Substitutions in an antibody Fv against a Sphingobacterium DUF1883 protein

The target, a DUF1883 domain-containing protein from Sphingobacterium (possibly one domain of it): MCSLRTLSQIGETLVTQAACCGVIHIWHNNLILRLSITGLRNFSKFLNGILFEADCVEFPSGEWKVIIDTPSPEIRFAMEQNEFSDFKHAVQQALLMHEVYVIMEN

The starting antibody Fv: VH: EVQLVQSGAEVKKPGASVKVSCKASGYSIAGGLLYWVRQAPGQGLEWIGEIFADLGKINFNEKFKSRATLTVDTSTSTAYLELSSLRSEDTAVYYCARFPSSRYWGQGTLVTVSS VL: DIQMTQSPSSLSASVGDRVTITCKASQNIDYNLAWFQQKPGKAPKGLIYSTDSLQSGVPSRFSGSGSGTDFTLTISSLQPEDFATYYCQQWSSTSSTFGQGTKVEIK

A model of the two together, with the target as the first chain:
């Protein structure tokens, strides 16, 4: 059975890597996003370019959220400010921790 | 609300350096990813490089890596592109823009290199 | 280095025409492609990011499609304000490349 390594956990976001194949899972509430390590690096760059104050939109409920596209055009995240901040930082921390594991394995 | 305002046009001789500024308002420039693009007269867009100051990340197009420097002054919310050893083919309009899906571009800075 | 090749380099079209512009990457870039519009004397304007995600305020007549190496920008019914030059851009965590551009002119 392939073991999972925790790369980060912040708020409602957990990022894990399968030790045997290197696949990344981002566990966010009811959704799991699967990425390669290259995909995670690209996704992190995308998230880091999003600024809540500049990019948020008002929802019909009156809430302000950012829309985060995924590789699937039919699925998007909609995140309030604190949720987005935690999500972005979880992805950033996961990349840092991935580098730690790479160094330890060499 | 978000704006990028660039410094004015420059005329330089071959071999000189130029430093173009890009001032951000409406957000902290250090917290976003900013990239630089140039466009020679009648030509297409050419990516020069990018900077994300809060993460300490700078990337360059290899063509410019030896001559270009990207910096950010967080106290003034201003980014800088410095290009050294200028040649006539460096004559272009230089733009700063915000990544990823940039709605926000600077107005452009014309740099003319002529002897 | 990833090269981006646009086709055609220029085209002439009439208002109401369906216009298709293609962009080909020299290697797989997944979905990491954006489209830009530029009018003479102006900075470029973002139209589409992540292959098919329309920027806020961009009319729905613009659409993007593709994946991997072959990408398409479509204008379903050309309007007078759409006469401009269009660029594709690929990006990765460390670099970016623009296509050479496609000029759309009035016929």
């Amino acid at each position: 059975m392939c073991s999972l390594r925790t790369l980060s956990q912040i708020g409602e976001t957990l990022v894990t890597q399968a030790a045997c194949c290197g696949v990344i899972h981002i566990w966010h509430n009811n959704l799991i996003l699967r990425l390669s390590i290259t995909g995670l690096r690209n996704f992190s760059k995308f998230l880091n370019g999003i600024l809540f104050e500049a990019d948020c939109v008002e929802f019909p409920s009156g809430e302000w959220k950012v829309i985060i596209d995924t590789p699937s055009p039919e699925i998007r995240f909609a995140m309030e400010q604190n949720e987005f901040s935690d999500f972005k930082h979880a992805v950033q921390q996961a990349l840092l921790m991935h580098e730690v594991y790479v160094i330890m394995e060499n | 609300e978000v704006q990028l305002v660039q410094s004015g046009a420059e005329v330089k001789k071959p071999g000189a350096s130029v430093k173009v500024s890009c001032k951000a308002s409406g957000y902290s420039i250090a917290g976003g990813l900013l990239y630089w693009v140039r466009q020679a007269p009648g030509q297409g867009l050419e990516w020069i490089g990018e900077i994300f100051a809060d993460l300490g990340k700078i990337n360059f197009n290899e063509k410019f890596k030896s001559r270009a420097t990207l910096t950010v002054d967080t106290s003034t919310s201003t980014a800088y592109l410095e290009l050294s050893s200028l040649r006539s083919e460096d004559t272009a309009v230089y733009y700063c823009a915000r990544f990823p899906s940039s709605r926000y571009w600077g107005q452009g800075t014309l740099v003319t290199v002529s002897s | 280095d990833i090269q981006m090749t646009q086709s055609p380099s220029s085209l002439s079209a009439s208002v109401g025409d369906r216009v298709t512009i293609t962009c080909k990457a020299s290697q797989n870039i997944d979905y990491n492609l954006a489209w830009f519009q530029q009018k003479p004397g102006k900075a470029p304007k973002g139209l589409i990011y992540s292959t098919d995600s329309l920027q806020s305020g961009v009319p729905s007549r613009f659409s993007g499609s593709g994946s991997g190496t072959d990408f398409t920008l479509t204008i379903s019914s050309l309007q007078p304000e759409d006469f401009a030059t269009y660029y594709c851009q690929q990006w990765s965590s460390t670099s970016s490349t623009f296509g050479q551009g496609t000029k759309v002119e009035i016929k």

Heavy-chain residues carry the prefix H:, light-chain residues carry L:, and target residues have no prefix. Numbering runs sequentially along each chain rather than following an antibody scheme. Every structure and effect on binding described here is a model's plausible estimate, and none was measured.

The site included a helical stretch bearing Arg41, Asn42, Lys45, Phe46 and Asn48, a loop with Gly49 and Leu51, and helical Ala54 and Asp55. Strand residues Asp69 and Arg76 and the loop between them also belonged to it. In the starting model, H:Glu50 formed a salt bridge with Lys45, while H:Leu33, H:Phe99 and L:Trp91 packed against that lysine. H:Pro100, L:Tyr49 and L:Trp91 lay against Phe46, and H:Tyr27 and H:Arg98 against Leu51. Each candidate was made from the best design so far, the incumbent, and compared with it.

Candidate 1. H:Phe99, in CDR-H3, was changed to Tyr. The phenylalanine had packed against Lys45. Computed binding went down sharply, and the starting design remained the incumbent. The model could not place the antibody with confidence, so there were no new contacts to read. Tyrosine adds only a hydroxyl, which suggests that the ring tip had no room to spare or no partner for a polar group.

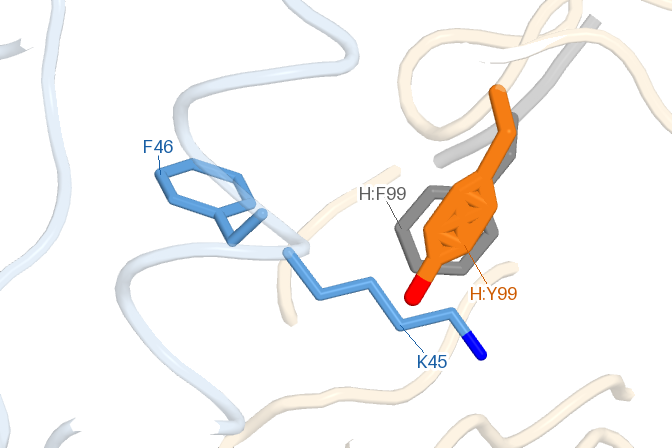
H:Phe99 to Tyr beside Lys45 and Phe46, with the old side chain gray, the new one orange and target residues blue. In every panel, a dashed line is a polar contact in that particular model; the text counts only contacts that most of the models share.

Candidate 2. H:Gly31 to Glu in CDR-H1 was combined with H:Asp54 to Glu in CDR-H2. The glycine had grazed Asn48 and Leu51, and the aspartate had no stable contact. The pair was predicted to be advantageous and became the incumbent. Neither glutamate made a new contact, although L:Ser50 gained a hydrogen bond to Asp69. That distant change did not clearly explain the gain, and neither substitution could be credited alone.

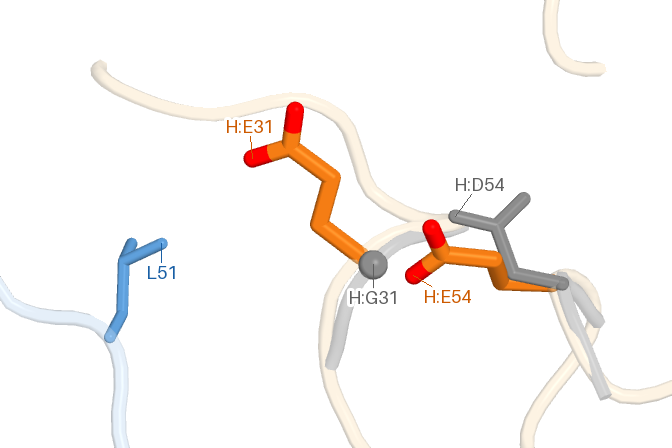
H:Gly31 to Glu and H:Asp54 to Glu, with Leu51 drawn.

Candidate 3. Two neighbours in CDR-L1 changed, L:Tyr31 to Pro and L:Asn32 to Glu. The tyrosine had rested on Pro71, and the asparagine had brushed Asn42. Together they were predicted to be severely damaging and were dropped. No reliable binding orientation emerged. Proline may have distorted the loop, or glutamate may have brought an unpaired charge to the interface.

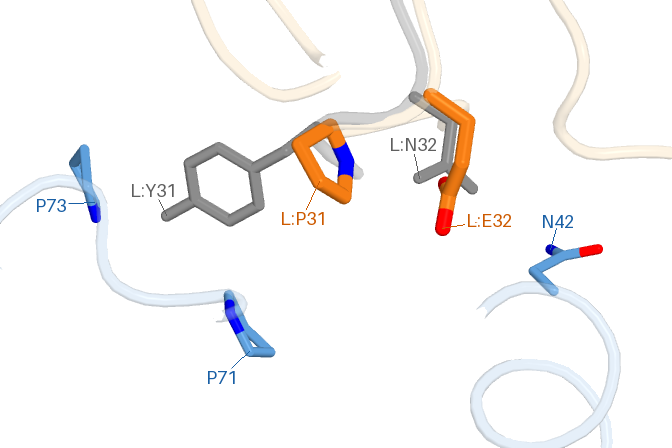
L:Tyr31 to Pro and L:Asn32 to Glu near Asn42, Pro71 and Pro73.

Candidate 4. H:Phe99 to Tyr was tried on the incumbent from candidate 2, where the ring still lay against Lys45. It was predicted to diminish binding greatly and was discarded. Once more the model found no convincing complex. Seeing this in two backgrounds strengthened the inference that the position could not accommodate the hydroxyl.

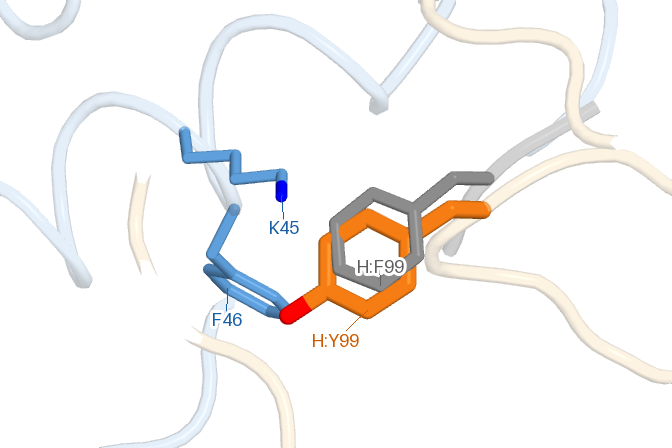
H:Phe99 to Tyr, shown with Lys45 and Phe46.

Candidate 5. H:Glu31 to Ala came with L:Asn32 to Ser. The glutamate had only skimmed Asn48 and Leu51, and the asparagine Asn42. Computed binding went down, so the incumbent stayed. The alanine kept the same faint contacts, and the serine hydrogen-bonded to Asn42. Elsewhere, H:Val2 gained packing on Ala54 and L:Tyr49 a hydrogen bond to Asp69, but L:Tyr31 left Pro71 and L:Ser50 lost its hold on Asp69. The light chain may have settled less well overall, though either substitution could have been responsible.

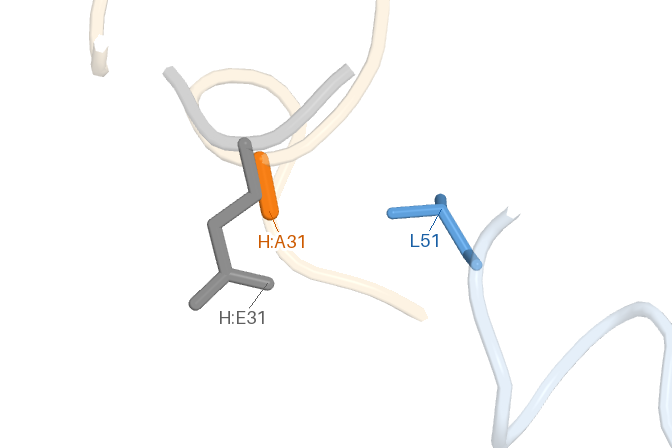
H:Glu31 to Ala near Leu51.

Candidate 6. H:Ile58, a CDR-H2 residue with no lasting target contact, was changed to Thr. This was predicted to boost binding and was carried forward. The threonine did not engage the target either, so the contacts offered no explanation. An indirect effect on the loop's shape was possible.

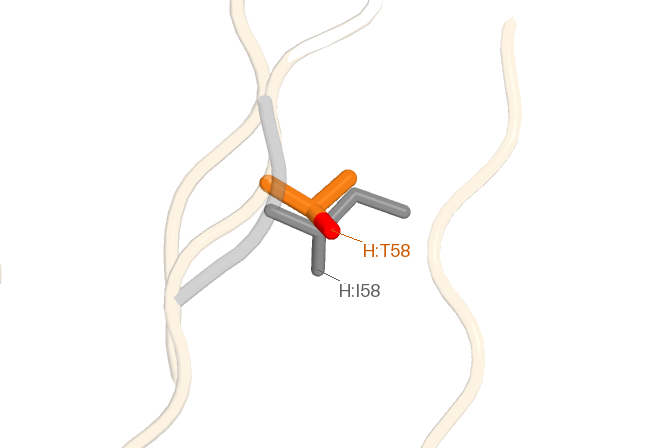
H:Ile58 to Thr, with no target residue close enough to be drawn.

Candidate 7. H:Glu31 to Asn was paired with H:Arg103 to Phe in CDR-H3. The glutamate had lightly touched Leu51, and the arginine had hydrogen-bonded to the backbone of Ala54. The pair was predicted to be tolerated, without a gain, and was not kept. The asparagine still grazed Leu51, the phenylalanine made no stable contact, and H:Tyr35 gained packing and a hydrogen bond with Lys45. Either the arginine's bond was worth little or the new contacts offset its loss.

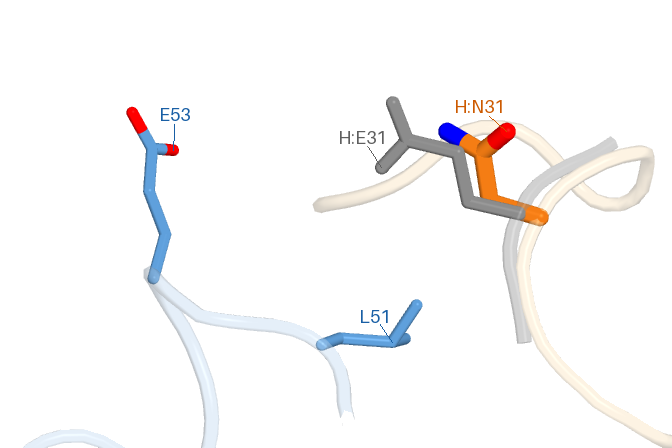
H:Glu31 to Asn with Leu51 and Glu53.

Candidate 8. The substitutions were H:Tyr27 to Val in CDR-H1 and H:Phe99 to Gln. The tyrosine had packed on Leu51, and the phenylalanine on Lys45 and Phe46. Computed binding fell steeply, and the candidate was set aside. The model gave no trustworthy placement. Both changes removed an aromatic ring from a nonpolar contact. The earlier tyrosine results made H:99 a suspect, but the share of H:27 was unknown.

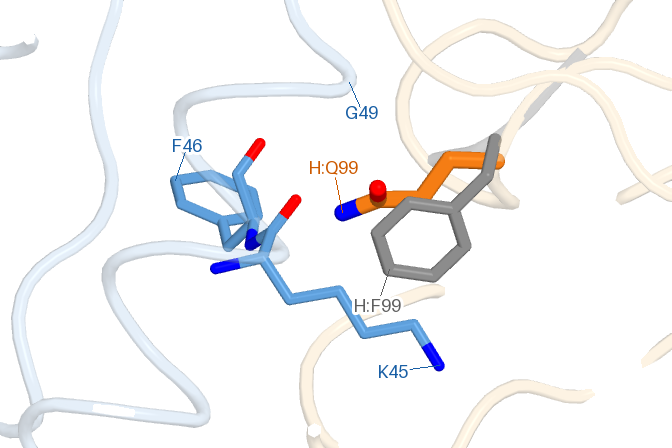
H:Phe99 to Gln beside Lys45, Phe46 and Gly49.

Candidate 9. L:Ser93 in CDR-L3 was changed to Val. The serine had packed against Arg41 and made a backbone hydrogen bond to Asn42. This substitution was predicted to be strongly damaging and was not retained. The valine packed on both Arg41 and Asn42, but its backbone bond went to Lys45 instead, and L:Ser53 lost a hydrogen bond to Arg76. The branched, nonpolar side chain probably shifted the loop along the helix, at a cost the added packing could not repay.

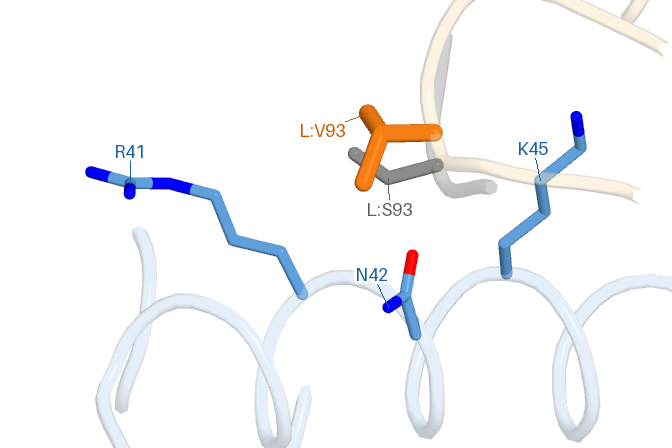
L:Ser93 to Val against Arg41, Asn42 and Lys45.

Candidate 10. L:Ser50 in CDR-L2, which packed against Asp69 and hydrogen-bonded to it, was changed to Ala. Computed binding barely moved, and the incumbent stood. The alanine kept the packing without the bond. The hydroxyl apparently added little, as can happen when water serves an aspartate equally well.

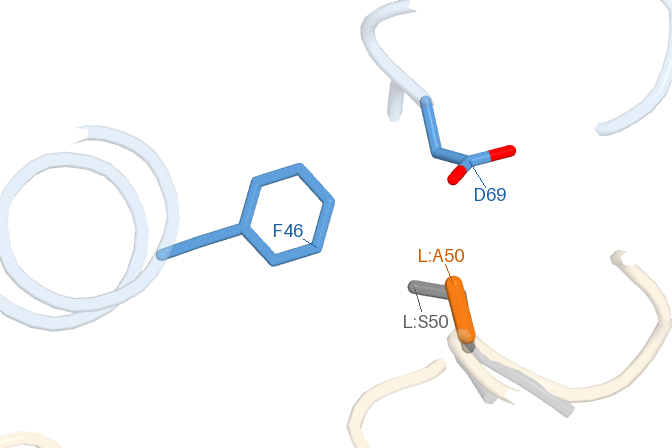
L:Ser50 to Ala near Phe46 and Asp69.

Candidate 11. H:Arg103 to Lys was made together with L:Tyr31 to Asn. The arginine had bonded to the Ala54 backbone, and the tyrosine had lain on Pro71. The combination was predicted to be neutral and was not adopted. The lysine held no stable contact, while the asparagine hydrogen-bonded to the backbone of Thr70. A polar contact may have stood in for the ring's packing, and the bond to Ala54 again looked dispensable.

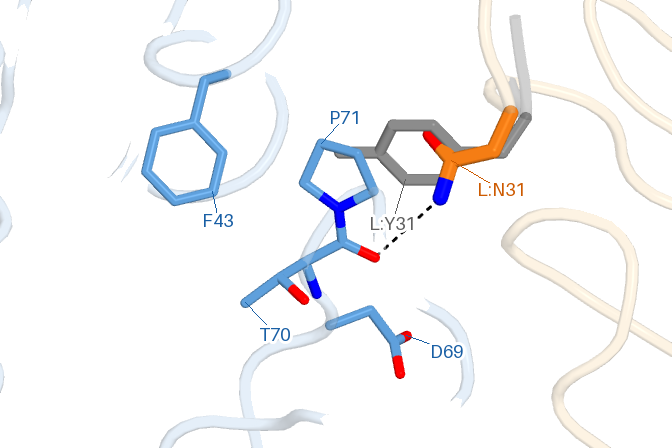
L:Tyr31 to Asn with Phe43, Asp69, Thr70 and Pro71.

Candidate 12. H:Leu33 in CDR-H1, which packed against Lys45, was changed to Ile. Computed binding went up, making this the new incumbent. The isoleucine kept Lys45 and also reached Asn48, while H:Tyr35 gained packing and a hydrogen bond with Lys45. Isoleucine is the same size as leucine but branches nearer the backbone, a shape that probably fitted the helix better and helped enclose the lysine.

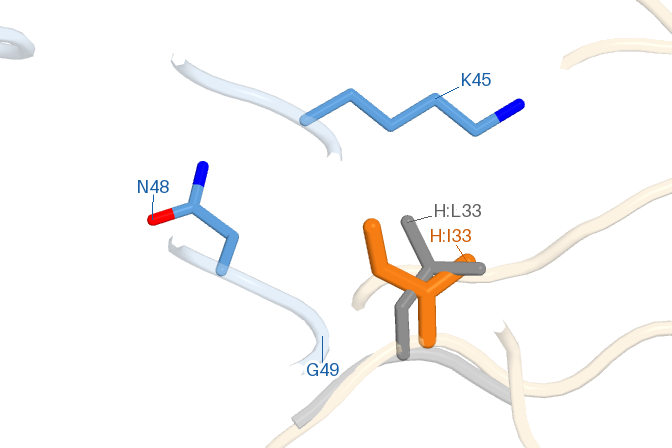
H:Leu33 to Ile beside Lys45, Asn48 and Gly49.

Candidate 13. H:Phe52 to Asp in CDR-H2 came with L:Gln55 to Glu in CDR-L2. The phenylalanine had packed on Asn48, and the glutamine had no stable contact. The pair was predicted to be advantageous and replaced the incumbent. The aspartate only brushed Asn48 and L:Glu55 stayed out of contact, but H:Glu54, introduced in candidate 2, now formed a salt bridge with Lys88. Removing the bulky ring may have let CDR-H2 approach that lysine, although neither substitution was tested alone.

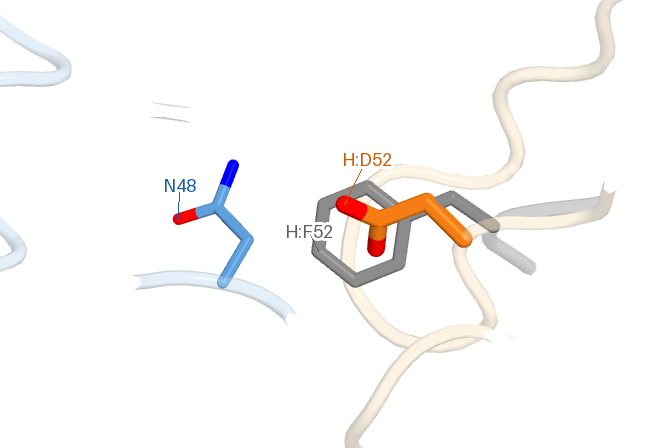
H:Phe52 to Asp next to Asn48.

Candidate 14. L:Tyr31, resting on Pro71, was changed to Trp. The model predicted essentially unchanged binding, and the tyrosine stayed. The larger ring covered both Thr70 and Pro71, while elsewhere H:Glu31 came close to the like-charged Glu53. Repulsion may have cancelled the extra packing, or this position may simply have been permissive, as candidate 11 suggested.

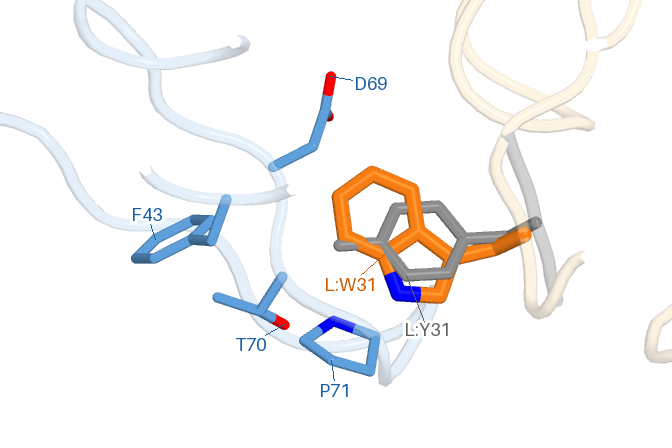
L:Tyr31 to Trp with Phe43, Asp69, Thr70 and Pro71.

Candidate 15. H:Gly32 to Thr in CDR-H1 was combined with H:Phe99 to Gln. The glycine had skimmed Asn48, Gly49 and Leu51, and the phenylalanine had packed on Lys45 and Phe46. A large drop in computed binding followed, and the incumbent was retained. The complex could not be modelled confidently. Threonine might have crowded the target loop, but the result also fitted a need for a wholly nonpolar ring at H:99.

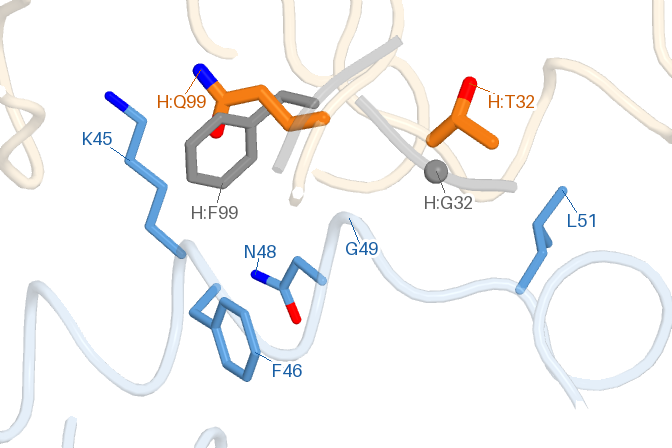
H:Phe99 to Gln and H:Gly32 to Thr near Lys45, Phe46, Asn48, Gly49 and Leu51.

Candidate 16. H:Tyr35 to Asp in CDR-H1 was paired with H:Arg98 to Leu in CDR-H3. The tyrosine had packed against Lys45 and hydrogen-bonded to it. The arginine had packed on Leu51, bonded to the Gly49 backbone and formed a salt bridge with Asp55. The pair was predicted to be tolerated, with no advantage, and was not kept. The aspartate made no stable contact, and the leucine retained only the packing on Leu51. The lost polar bonds may have barely repaid the cost of shedding water.

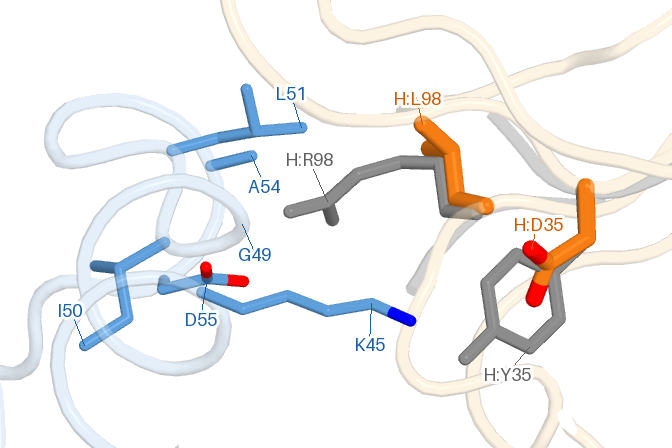
H:Arg98 to Leu and H:Tyr35 to Asp with Lys45, Gly49, Leu51 and Asp55.

Candidate 17. L:Ser53 in CDR-L2, hydrogen-bonded to Asp69 and Arg76, was changed to Asn. Computed binding held level, leaving the incumbent in place. The asparagine kept only the bond to Arg76. As in candidate 10, an individual hydrogen bond to Asp69 seemed expendable.

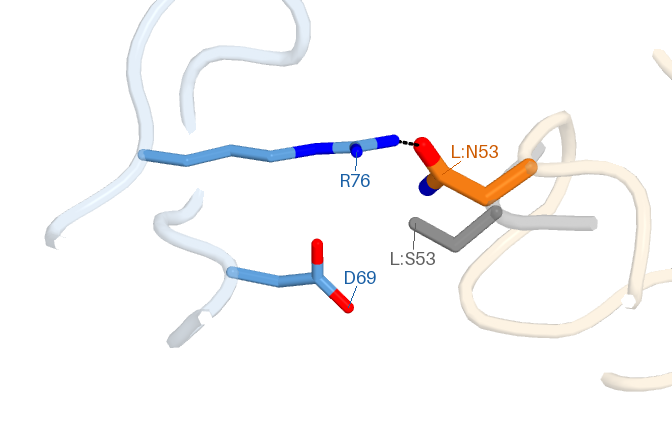
L:Ser53 to Asn beside Asp69 and Arg76.

Candidate 18. H:Arg98 to Gln altered the residue that contacted Gly49, Leu51 and Asp55. It was predicted to make little difference and was not carried forward. The glutamine packed on Leu51 but made neither the backbone bond nor the salt bridge. Together with the leucine variant, this suggested that the positive charge was unnecessary. All three side chains shared the packing on Leu51.

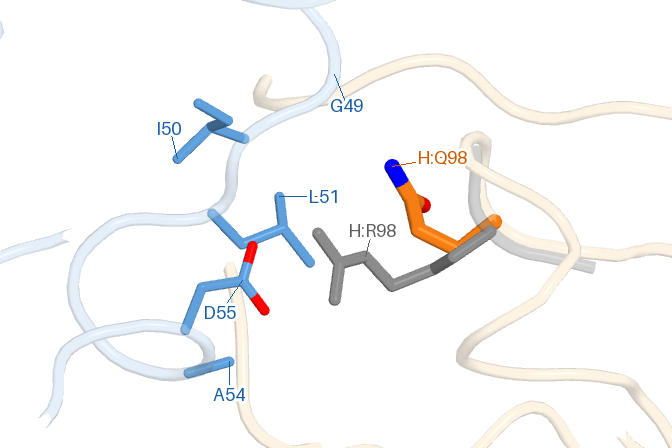
H:Arg98 to Gln near Gly49, Ile50, Leu51, Ala54 and Asp55.

The best design overall was candidate 13: VH: EVQLVQSGAEVKKPGASVKVSCKASGYSIAEGILYWVRQAPGQGLEWIGEIDAELGKTNFNEKFKSRATLTVDTSTSTAYLELSSLRSEDTAVYYCARFPSSRYWGQGTLVTVSS VL: DIQMTQSPSSLSASVGDRVTITCKASQNIDYNLAWFQQKPGKAPKGLIYSTDSLESGVPSRFSGSGSGTDFTLTISSLQPEDFATYYCQQWSSTSSTFGQGTKVEIK

It carried H:Gly31 to Glu, H:Leu33 to Ile, H:Phe52 to Asp, H:Asp54 to Glu, H:Ile58 to Thr and L:Gln55 to Glu. Its predicted binding was far better than that of the starting design, and its interface was modelled with confidence.

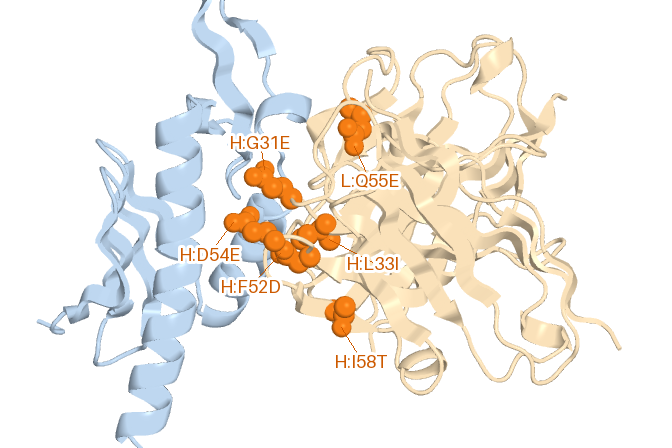
The final complex, with the target pale blue, the binder pale orange and side chains that differ from the start as orange spheres.

The predictions favored a binder that closely surrounded Lys45 and Phe46. They preferred phenylalanine at H:99, isoleucine over leucine at H:33, and small, polar serine over valine at L:93, beside Arg41 and Asn42. H:Glu50, H:Pro100, L:Tyr49 and L:Trp91 supplied a salt bridge and packing in this core but were never varied. Leu51 kept nonpolar contact from H:Tyr27 and H:98 in the final model. The favored design also had a small acidic residue at H:52 and a glutamate at H:54 reaching Lys88, though their separate contributions were unresolved.

The models allowed more freedom at H:98, H:103, L:31, L:50 and L:53, where contacts could be lost or exchanged with little effect. They argued most clearly against tyrosine at H:99 and valine at L:93. Glutamine at H:99, valine at H:27, threonine at H:32, proline at L:31, glutamate or serine at L:32 and alanine at H:31 appeared only in disfavored pairs, so each called for caution without being individually implicated.